# Editing a nanobody against an arrestin-like domain

The starting design is a 119-residue nanobody (VHH) that settles into no reliable modelled position on its target, an arrestin-like N-terminal domain-containing protein from an Anaerolineae bacterium. Every gain, loss and neutral effect described here is a computed estimate, as is every structure, and none has been measured.

Target sequence: MATEFDILIHGGYDDLGVKYFRPGETIQGNVTVIPDKDLNCRHLYIRLLWHTEGRGTRYLDKVEEMDVYQGNLQQGMPRTFDYAFTLPRDPWSHEGHYISVVWKIQAQIDLSWSKDPTGEKVFVLTPRVESGSNTFA

Starting nanobody: QVQLQESGGGLVQAGGSLRLSCAASGTSVSSLNIGWYRQAPGKQREWVAGILISGRLLYADFVKGRFTISRDNAKNTVFLQMNSLKPEDTAVYYCNRLPTGKGDEDGPWGKGTQVTVSS

Folding the sequences together gives this model.
């Protein structure tokens, strides 16, 4: 059993369970953390990220970060944290022949002596919300 | 002004069933992460079950499939169906929003609804 994260993205255009946003919009929502054991959380980060997939070294850009909690998290007791980020102009989500760009909201619990539990939810950043949710160039 | 009102408690014999209600006012129940909690005399309040805005259902380990949480948006109410009740389930049951931000689990709490399970 592992610590679980329920990441809710509010707003945007929803197509088959995937959220789409235009550059400059605000992406907001909440993260609910369900600890699998008592945790002494040094930091709970919620981040706006994108990374590359494909050939070469994976590049990751931490666009924004919120540190939303320090303290104990009780086993089995859910706790919810709000977030809001303003989306940049670029890069756009795309699927390319050699490299793809993937946008996500990430939550991470920073622990002293254990692997940091992490959860993520992918969304799409594109100026063409209505034209093709899964078309990455 | 979001308010949550518990009801449905009572006296029942071991093995019996009860359904608790958490009626919301001031907002839609579908916009809240709602949890059920219980507190027996002399013990700390403990989390029992939850339902998230996403519809995700969560249960404490001690529930072991005996309780079911659900949401009825038309009635603006969250229910806790409790089956196969045991004397150790005797407690005052509370519903509340799940904790947000810096660990504020302390309120506001309602009056709760008493569940008493006789052996």
């Amino acid at each position: 059993m592992a610590t679980e994260f329920d990441i809710l993205i509010h707003g945007g255009y929803d197509d088959l369970g995937v959220k789409y946003f235009r550059p400059g919009e605000t992406i907001q929502g909440n993260v609910t953390v369900i600890p699998d054991k008592d945790l002494n959380c040094r930091h709970l980060y919620i981040r706006l990220l994108w990374h590359t997939e494909g050939r070469g070294t994976r590049y990751l850009d931490k666009v924004e970060e919120m540190d939303v909690y320090q303290g104990n998290l009780q086993q089995g007791m859910p706790r919810t944290f709000d977030y809001a980020f303003t989306l940049p102009r670029d890069p756009w989500s795309h699927e390319g022949h050699y490299i793809s760009v993937v946008w996500k909201i990430q939550a991470q619990i920073d622990l002293s002596w254990s692997k940091d539990p992490t959860g993520e939810k992918v969304f799409v950043l594109t100026p063409r919300v209505e034209s093709g949710s899964n078309t990455f160039a | 002004q979001v308010q949550l009102q518990e009801s449905g408690g009572g006296l029942v014999q071991a093995g019996g069933s009860l359904r608790l209600s958490c009626a919301a006012s001031g907002t839609s129940v579908s916009s809240l992460n709602i949890g059920w909690y219980r507190q027996a005399p002399g013990k700390q309040r403990e989390w029992v079950a939850g339902i998230l805005i996403s519809g995700r259902l969560l249960y404490a380990d001690f529930v072991k499939g005996r309780f079911t949480i659900s949401r009825d948006n038309a009635k603006n109410t969250v229910f806790l169906q409790m089956n196969s009740l045991k004397p150790e389930d005797t407690a005052v049951y509370y519903c509340n929003r799940l904790p947000t931000g810096k660990g504020d689990e302390d309120g506001p709490w309602g009056k709760g609804t008493q569940v008493t399970v006789s052996s």

Residues are numbered sequentially along each chain, without an antibody numbering scheme. Each round edits the baseline, meaning the best design so far, and is judged against it.

## 1. Leu52Gly/Gly103Tyr

Leu52Gly in CDR2, combined with Gly103Tyr in CDR3, is predicted to bind more weakly than the starting design. One edit removes a hydrophobic side chain and loosens the backbone, while the other puts an aromatic ring in place of a flexible glycine. Neither design has a dependable placement, so contacts cannot explain the loss. The edits are dropped.

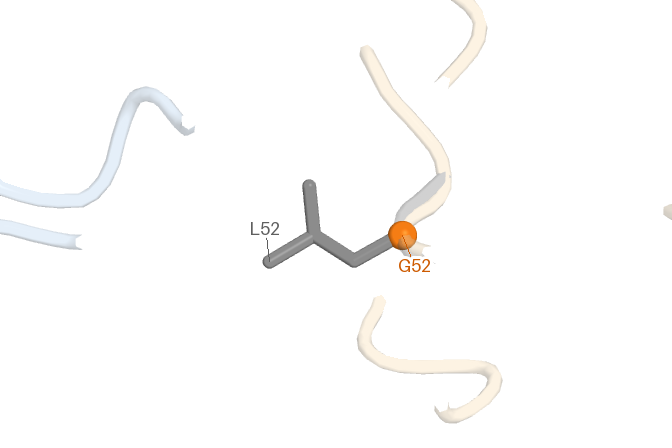
Leu52Gly is shown with the old binder laid onto the new pose, the old side chain gray and the new one orange; target residues, blue in the close-ups, are too distant to be drawn here. These views use one predicted model apiece and draw its polar contacts as dashes; only those that persist from model to model count as bonds in the text.

## 2. Ile53Phe/Thr100Ser

Ile53Phe in CDR2 and Thr100Ser in CDR3 together give a poorer predicted binder. A branched aliphatic side chain becomes a larger aromatic one, and position 100 loses a methyl group but keeps its hydroxyl. The binding geometry remains uncertain, and neither edit can be blamed individually.

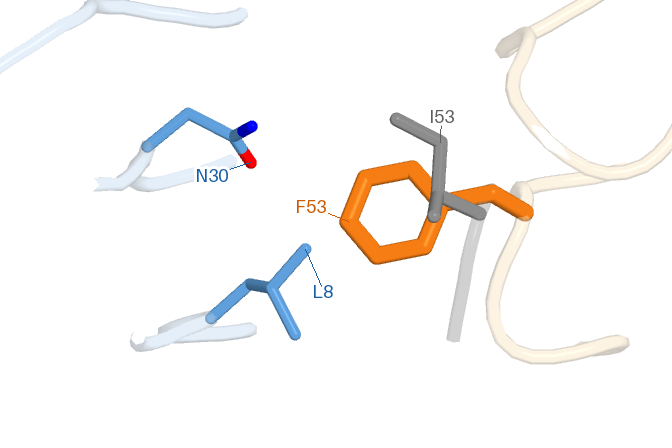
Ile53Phe is shown with target residues Leu8 and Asn30.

## 3. Leu58Met

The single CDR2 edit Leu58Met is expected to hurt. Methionine is also hydrophobic, but it is longer and more flexible than leucine. Hydrophobicity alone may therefore be insufficient here, although there is no trustworthy complex in which to examine the fit. Leu58 stays.

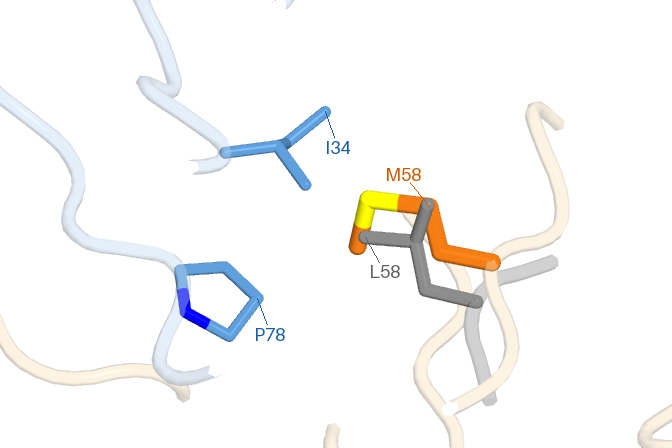
Leu58Met is shown with target residues Ile34 and Pro78.

## 4. Asn33Leu/Asp104Glu

With Asn33Leu in CDR1 and Asp104Glu in CDR3, the nanobody is expected to be a weaker binder. The first edit exchanges a hydrogen-bonding amide for a hydrocarbon, and the second lengthens an acidic side chain. The placement is still unresolved, leaving the cause unknown and the baseline unchanged.

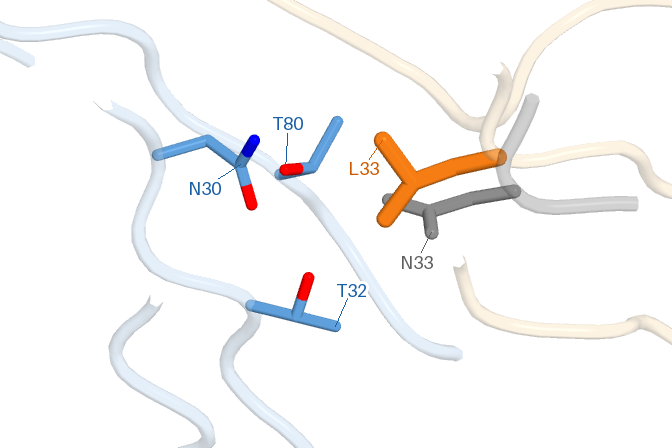
Asn33Leu is shown with target residues Asn30, Thr32 and Thr80.

## 5. Leu98Trp/Gly101Trp

The CDR3 pair Leu98Trp/Gly101Trp is predicted to destabilize the complex. Tryptophan offers a broad surface for burial but needs room, and replacing glycine narrows the conformations open to a loop. The added bulk produces no well-defined interface to interpret, and the starting design remains the baseline.

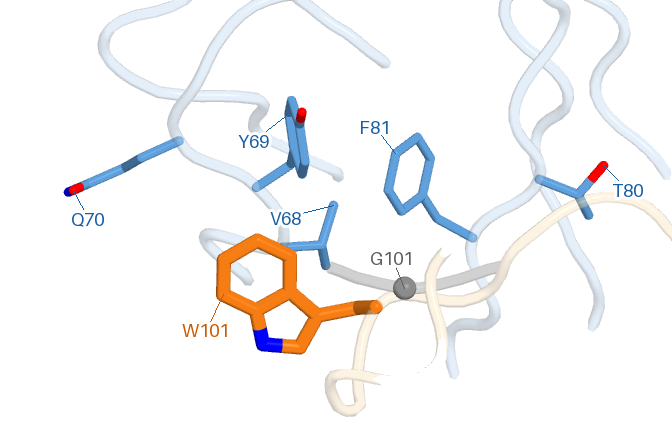
Gly101Trp is shown with target residues Val68, Tyr69, Gln70, Thr80 and Phe81.

## 6. Leu98Thr

The nanobody carrying Leu98Thr, near the start of CDR3, is predicted to bind more tightly. It also takes up a definite position for the first time, with Thr98 resting against target Pro78 and hydrogen bonding to target Thr80.

Threonine combines a small nonpolar surface with a hydroxyl, a plausible match for a site where a proline ring lies beside a polar strand residue. That combination may help this version of the loop settle on the target. Leu98Thr enters the baseline.

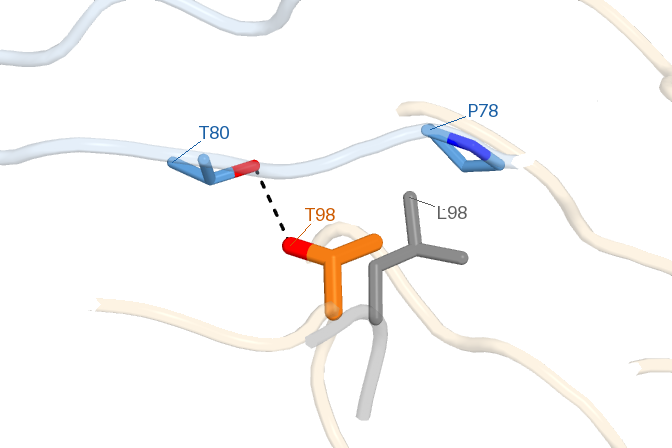
Leu98Thr is shown with target residues Pro78 and Thr80.

## 7. Thr100Ser/Gly103Asp

Thr100Ser/Gly103Asp, both in CDR3, is expected to help. Whereas Thr100 only grazes target Thr80, the smaller Ser100 lies against target Phe81, perhaps because losing the methyl group allows a closer approach.

Position 103 makes no persistent contact with the target as either glycine or aspartate, so any contribution from it is probably indirect, for example through loop shape. The effects of the two edits cannot be separated, and both are carried forward.

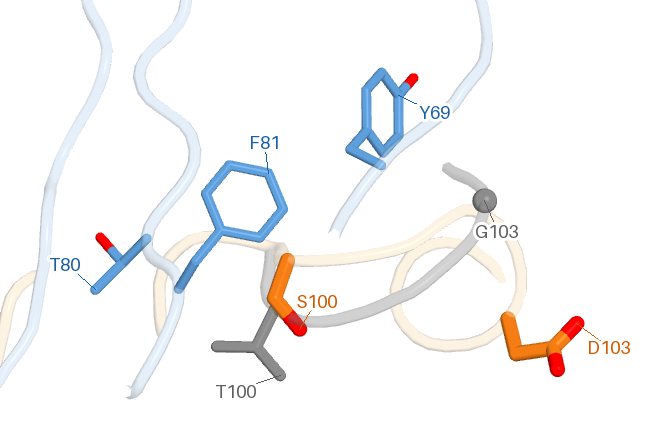
Thr100Ser/Gly103Asp is shown with target residues Tyr69, Thr80 and Phe81.

## 8. Pro99Glu/Gly101Ser

The CDR3 edits Pro99Glu/Gly101Ser leave predicted binding essentially unchanged. In the baseline, Pro99 sits against target Met77 and forms a backbone hydrogen bond with the backbone of target Thr80. Glu99 instead leans on Thr80, and the backbone bond passes to binder Thr98.

The new carboxylate lies near target Asp82, where like charges should repel. Ser101 also gives up the glancing contacts that glycine makes with target Tyr69, Arg79 and Phe81. Gains and losses may cancel, and the pair is not adopted.

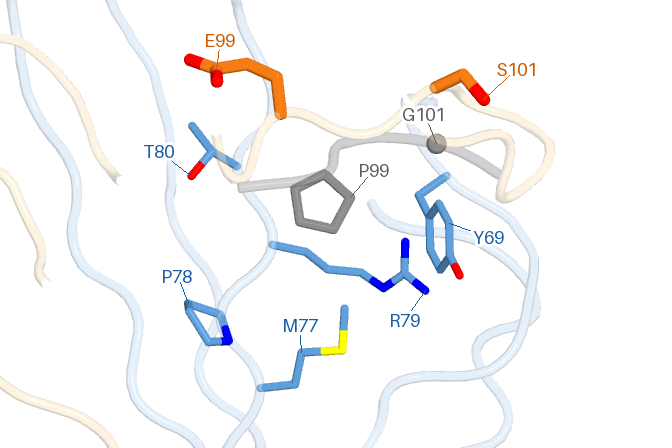
Pro99Glu/Gly101Ser is shown with target residues Tyr69, Met77, Pro78, Arg79 and Thr80.

## 9. Pro99Glu/Lys102Pro

Pro99Glu/Lys102Pro, again within CDR3, yields a far better predicted binder. As in round 8, position 99 leaves target Met77 to lie against target Thr80, close to target Asp82, while binder Thr98 takes over the backbone hydrogen bond. This time Met77 has a new partner: Pro102 packs against it, replacing a lysine that only brushes target Tyr69, Gln70 and Gly71.

The nonpolar proline ring suits methionine and may also stiffen the loop in a useful shape, although this round isolates neither edit. The gain comes despite lost packing between binder Ile53 and target Leu8 and between binder Ser100 and target Phe81, and a lost salt bridge from binder Glu105 to target Arg79. Both edits join the baseline.

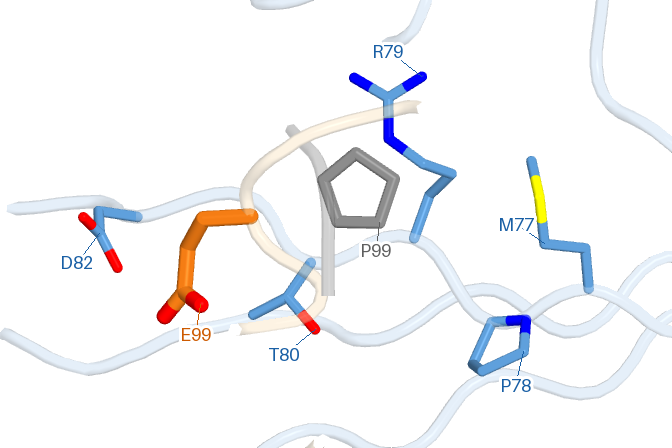
Pro99Glu is shown with target residues Met77, Pro78, Arg79, Thr80 and Asp82.

## 10. Glu99Phe/Ser100Thr

Glu99Phe/Ser100Thr in CDR3 is predicted to destabilize the complex severely. Phe99 takes over both the contact with target Met77 and the backbone bond to target Thr80, which binder Pro102 and Thr98 respectively lose. Thr100, like the serine before it, touches the target only lightly.

CDR2 gains contacts, with Leu52 and Ser54 reaching target Asp6 and Ile53 meeting target Leu8. Neither these nor the removal of the charge near target Asp82 compensates, which suggests that the baseline's CDR3 arrangement matters more. The edits are discarded.

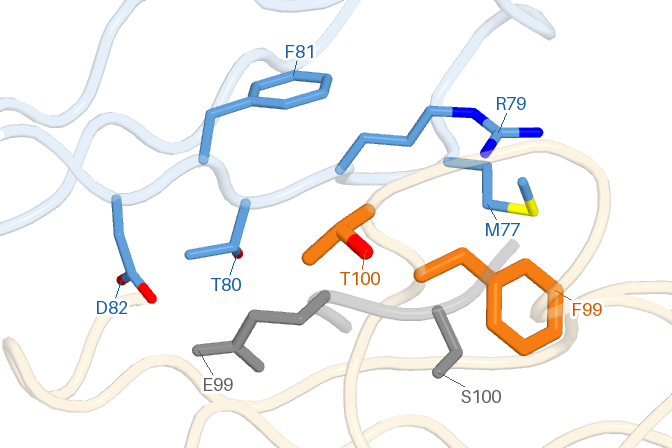
Glu99Phe/Ser100Thr is shown with target residues Met77, Arg79, Thr80, Phe81 and Asp82.

## 11. Ile53Met/Leu58Thr

The CDR2 variant Ile53Met/Leu58Thr is expected to bind about as well as the baseline. Met53 packs against target Leu8, which isoleucine scarcely reaches. Thr58 keeps leucine's contact with target Ile34 but trades packing on target Pro78 for a hydrogen bond to the backbone of target Gly76. The new interactions may roughly repay the lost one, and the baseline stands.

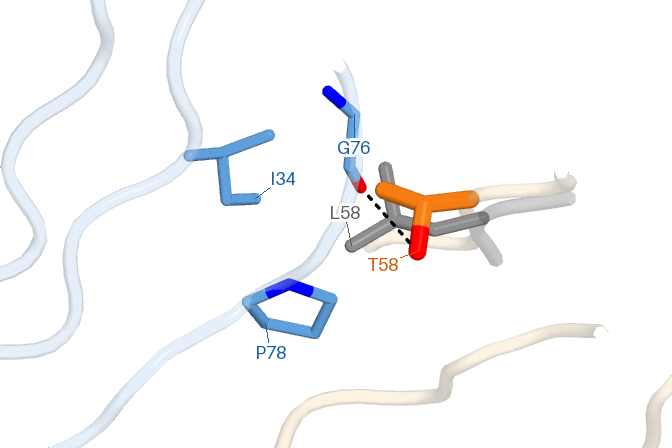
Leu58Thr is shown with target residues Ile34, Gly76 and Pro78.

## 12. Asn33Gln/Thr98Lys

Combining Asn33Gln in CDR1 with Thr98Lys in CDR3 gives a much poorer predicted binder. The longer Gln33 loses asparagine's hydrogen bond to target Thr32 and merely skims target Pro78. Lys98 gives up the packing on Pro78 and the hydrogen bonding to target Thr80, and it brings a positive charge near target Arg79.

The nanobody shifts, so that framework residues Tyr37 and Trp47 meet target Met77 and Gln74, respectively, while Glu99 leaves target Thr80. Repulsion and lost hydrogen bonds are both plausible causes. Neither edit is kept.

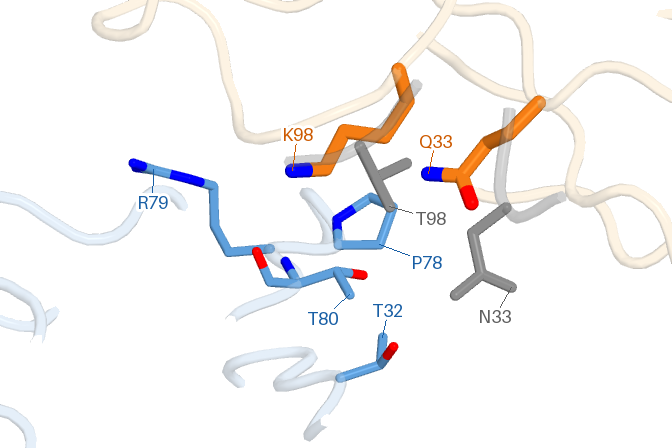
Asn33Gln/Thr98Lys is shown with target residues Thr32, Pro78, Arg79 and Thr80.

## 13. Leu52Asn/Leu58Met

With Leu52Asn/Leu58Met in CDR2, the nanobody is predicted to bind far more weakly. In the baseline, both leucines press against target Pro78, with Leu52 also covering target Thr32 and Leu58 covering target Ile34. The variant no longer has a reliable position on the target.

A polar amide and a more flexible chain may disrupt this hydrophobic patch. Leu58Met is also unfavorable alone in round 3, so the loss cannot be assigned solely to Asn52. Both leucines are retained.

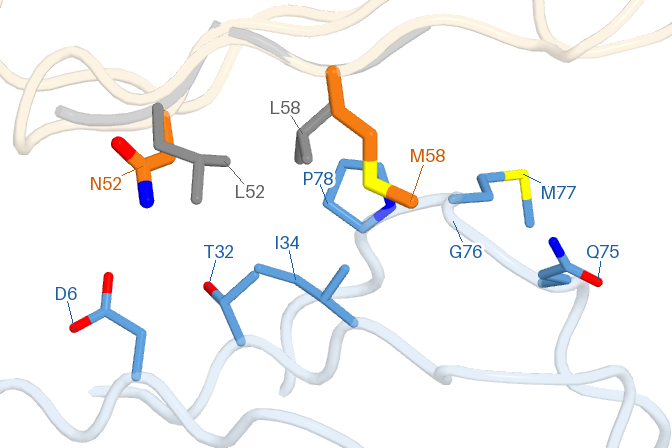
Leu52Asn/Leu58Met, laid onto the baseline's pose, is shown with target residues Asp6, Thr32, Ile34 and Gln75 through Pro78.

## 14. Thr98Ile

The lone CDR3 edit Thr98Ile is expected to hurt considerably. Isoleucine keeps threonine's branching next to the backbone and packs against target Pro78 and Arg79, but the side-chain and backbone hydrogen bonds to target Thr80 disappear. Binder Leu52 also leaves Pro78, as CDR2 picks up the contacts with target Asp6 and Leu8 seen in round 10.

A bulkier branch so near the main chain may obstruct backbone pairing with the target strand. Thr98 stays in the baseline.

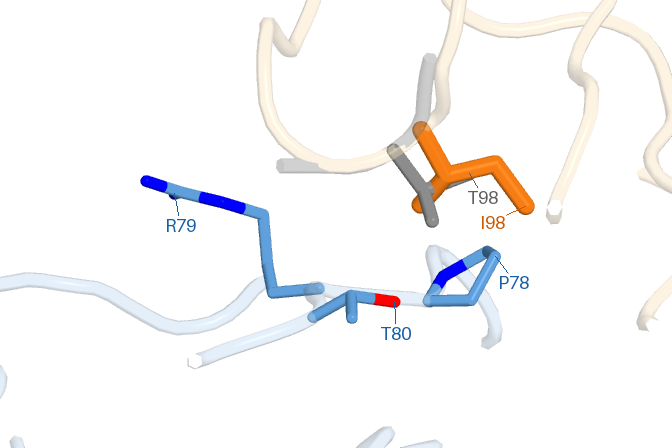
Thr98Ile is shown with target residues Pro78, Arg79 and Thr80.

## 15. Thr98Gln/Pro102Leu

The CDR3 variant Thr98Gln/Pro102Leu is expected to be a much weaker binder. Gln98 preserves the packing on target Pro78 and the backbone bond to target Thr80, but its side chain bonds to the Pro78 backbone instead of to Thr80. Leu102 still touches target Met77. In CDR2, Leu52 loses target Pro78 and Ile53 gains target Leu8.

These modest changes do not readily explain so large a loss. Removing proline's restraint on the loop is one possibility, but it is not tested separately. The baseline is unchanged.

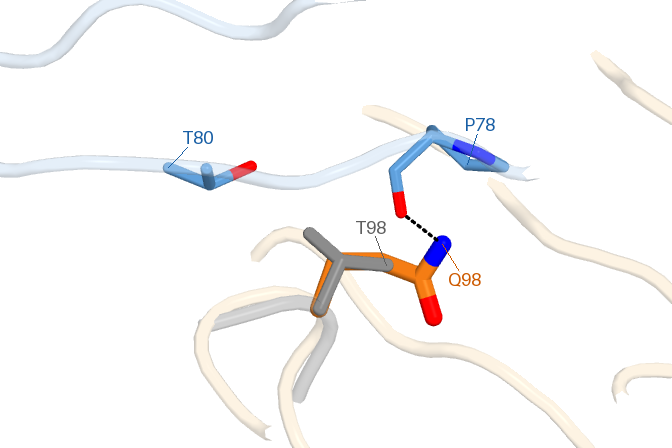
Thr98Gln is shown with target residues Pro78 and Thr80.

## 16. Thr98Leu/Glu99Pro

Thr98Leu/Glu99Pro restores two starting residues in CDR3 and is predicted to destabilize the complex greatly. Leu98 touches target Pro78 without hydrogen bonding to target Thr80, whose backbone pairs with Pro99 again. The nanobody shifts, separating binder Pro102 from target Met77 and binder Leu52 from target Pro78.

New CDR2 contacts with target Asp6 and Leu8 again fail to make up the difference. Proline at 99 may hold the loop in a shape that keeps Pro102 from its partner. The pair is rejected.

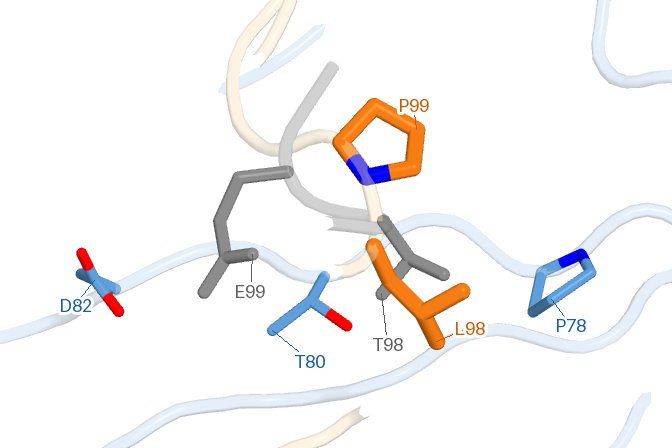
Thr98Leu/Glu99Pro is shown with target residues Pro78, Thr80 and Asp82.

## 17. Glu99Val

On its own, the CDR3 edit Glu99Val makes a far poorer predicted binder. Valine removes the negative charge near target Asp82, yet it hardly reaches target Thr80, against which glutamate packs. Glutamate's longer, flexible stem may fit along this strand in a way that a short branched side chain cannot. Any relief from repulsion appears to be outweighed, and Glu99 is kept.

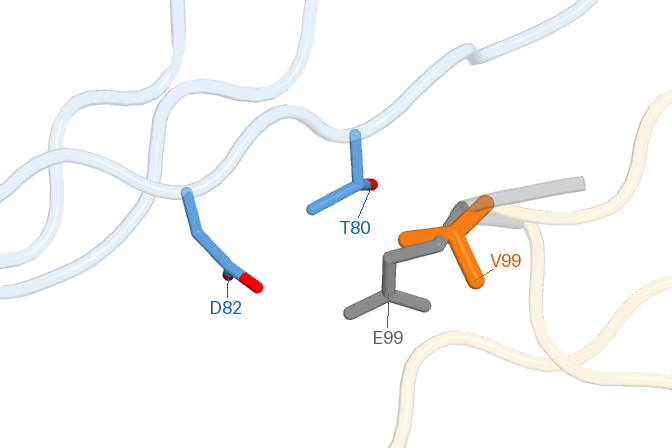
Glu99Val is shown with target residues Thr80 and Asp82.

## 18. Thr98Leu

Thr98Leu alone in CDR3 is expected neither to help nor to hurt appreciably. Leucine lacks the side-chain hydrogen bond to target Thr80, but it keeps the backbone bond and the packing on target Pro78. Binder Leu52 loses Pro78, while binder Ile53 gains target Leu8. The baseline keeps threonine.

Set beside isoleucine in round 14, this suggests that backbone pairing matters more than the hydroxyl in the present loop. It also points to Glu99Pro as the damaging edit in round 16, at least when Leu98 is present.

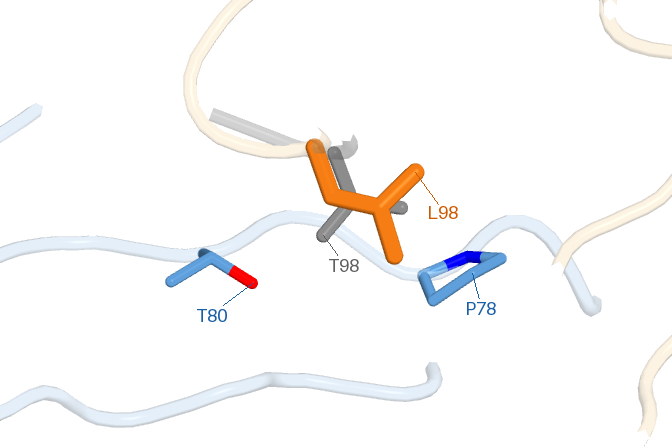
Thr98Leu is shown with target residues Pro78 and Thr80.

## The best design and what the target favors

The best design is the one from round 9, which carries Leu98Thr/Pro99Glu/Thr100Ser/Lys102Pro/Gly103Asp. It is predicted to bind far more tightly than the starting nanobody, through a confidently modelled interface.

Final nanobody: QVQLQESGGGLVQAGGSLRLSCAASGTSVSSLNIGWYRQAPGKQREWVAGILISGRLLYADFVKGRFTISRDNAKNTVFLQMNSLKPEDTAVYYCNRTESGPDDEDGPWGKGTQVTVSS

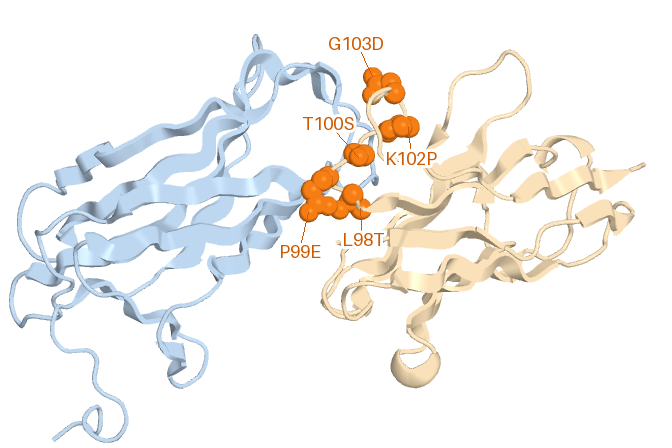
The final complex is shown with the target in pale blue, the binder in pale orange and the side chains that differ from the start as orange spheres.

The predictions favor a binder that covers target Met77 and Pro78 with nonpolar groups and pairs its backbone with target Thr80. In CDR3, position 98 should pack on Pro78 while allowing that pairing. Threonine does so, and leucine is comparable in the final loop. Glutamate is preferred at 99 despite nearby target Asp82, together with proline at 102 against target Met77.

Around this core, the favored binder keeps Leu52 and Leu58 on the patch formed by target Thr32, Ile34 and Pro78, and the short amide of Asn33 bonded to Thr32. Framework Trp47 lies over target Gly76 through Pro78, and CDR2 Arg56 forms a salt bridge with target Glu4, although no edit tests either residue.

The predictions disfavor isoleucine at binder position 98, valine or proline at 99, and methionine at 58. Lysine, glutamine or tryptophan at 98, phenylalanine at 99 and asparagine at 52 are also suspect, though each appears only in a paired edit. Extra contacts with target Asp6 and Leu8 are not expected to repay a loosened hold on the target segment from Met77 to Thr80.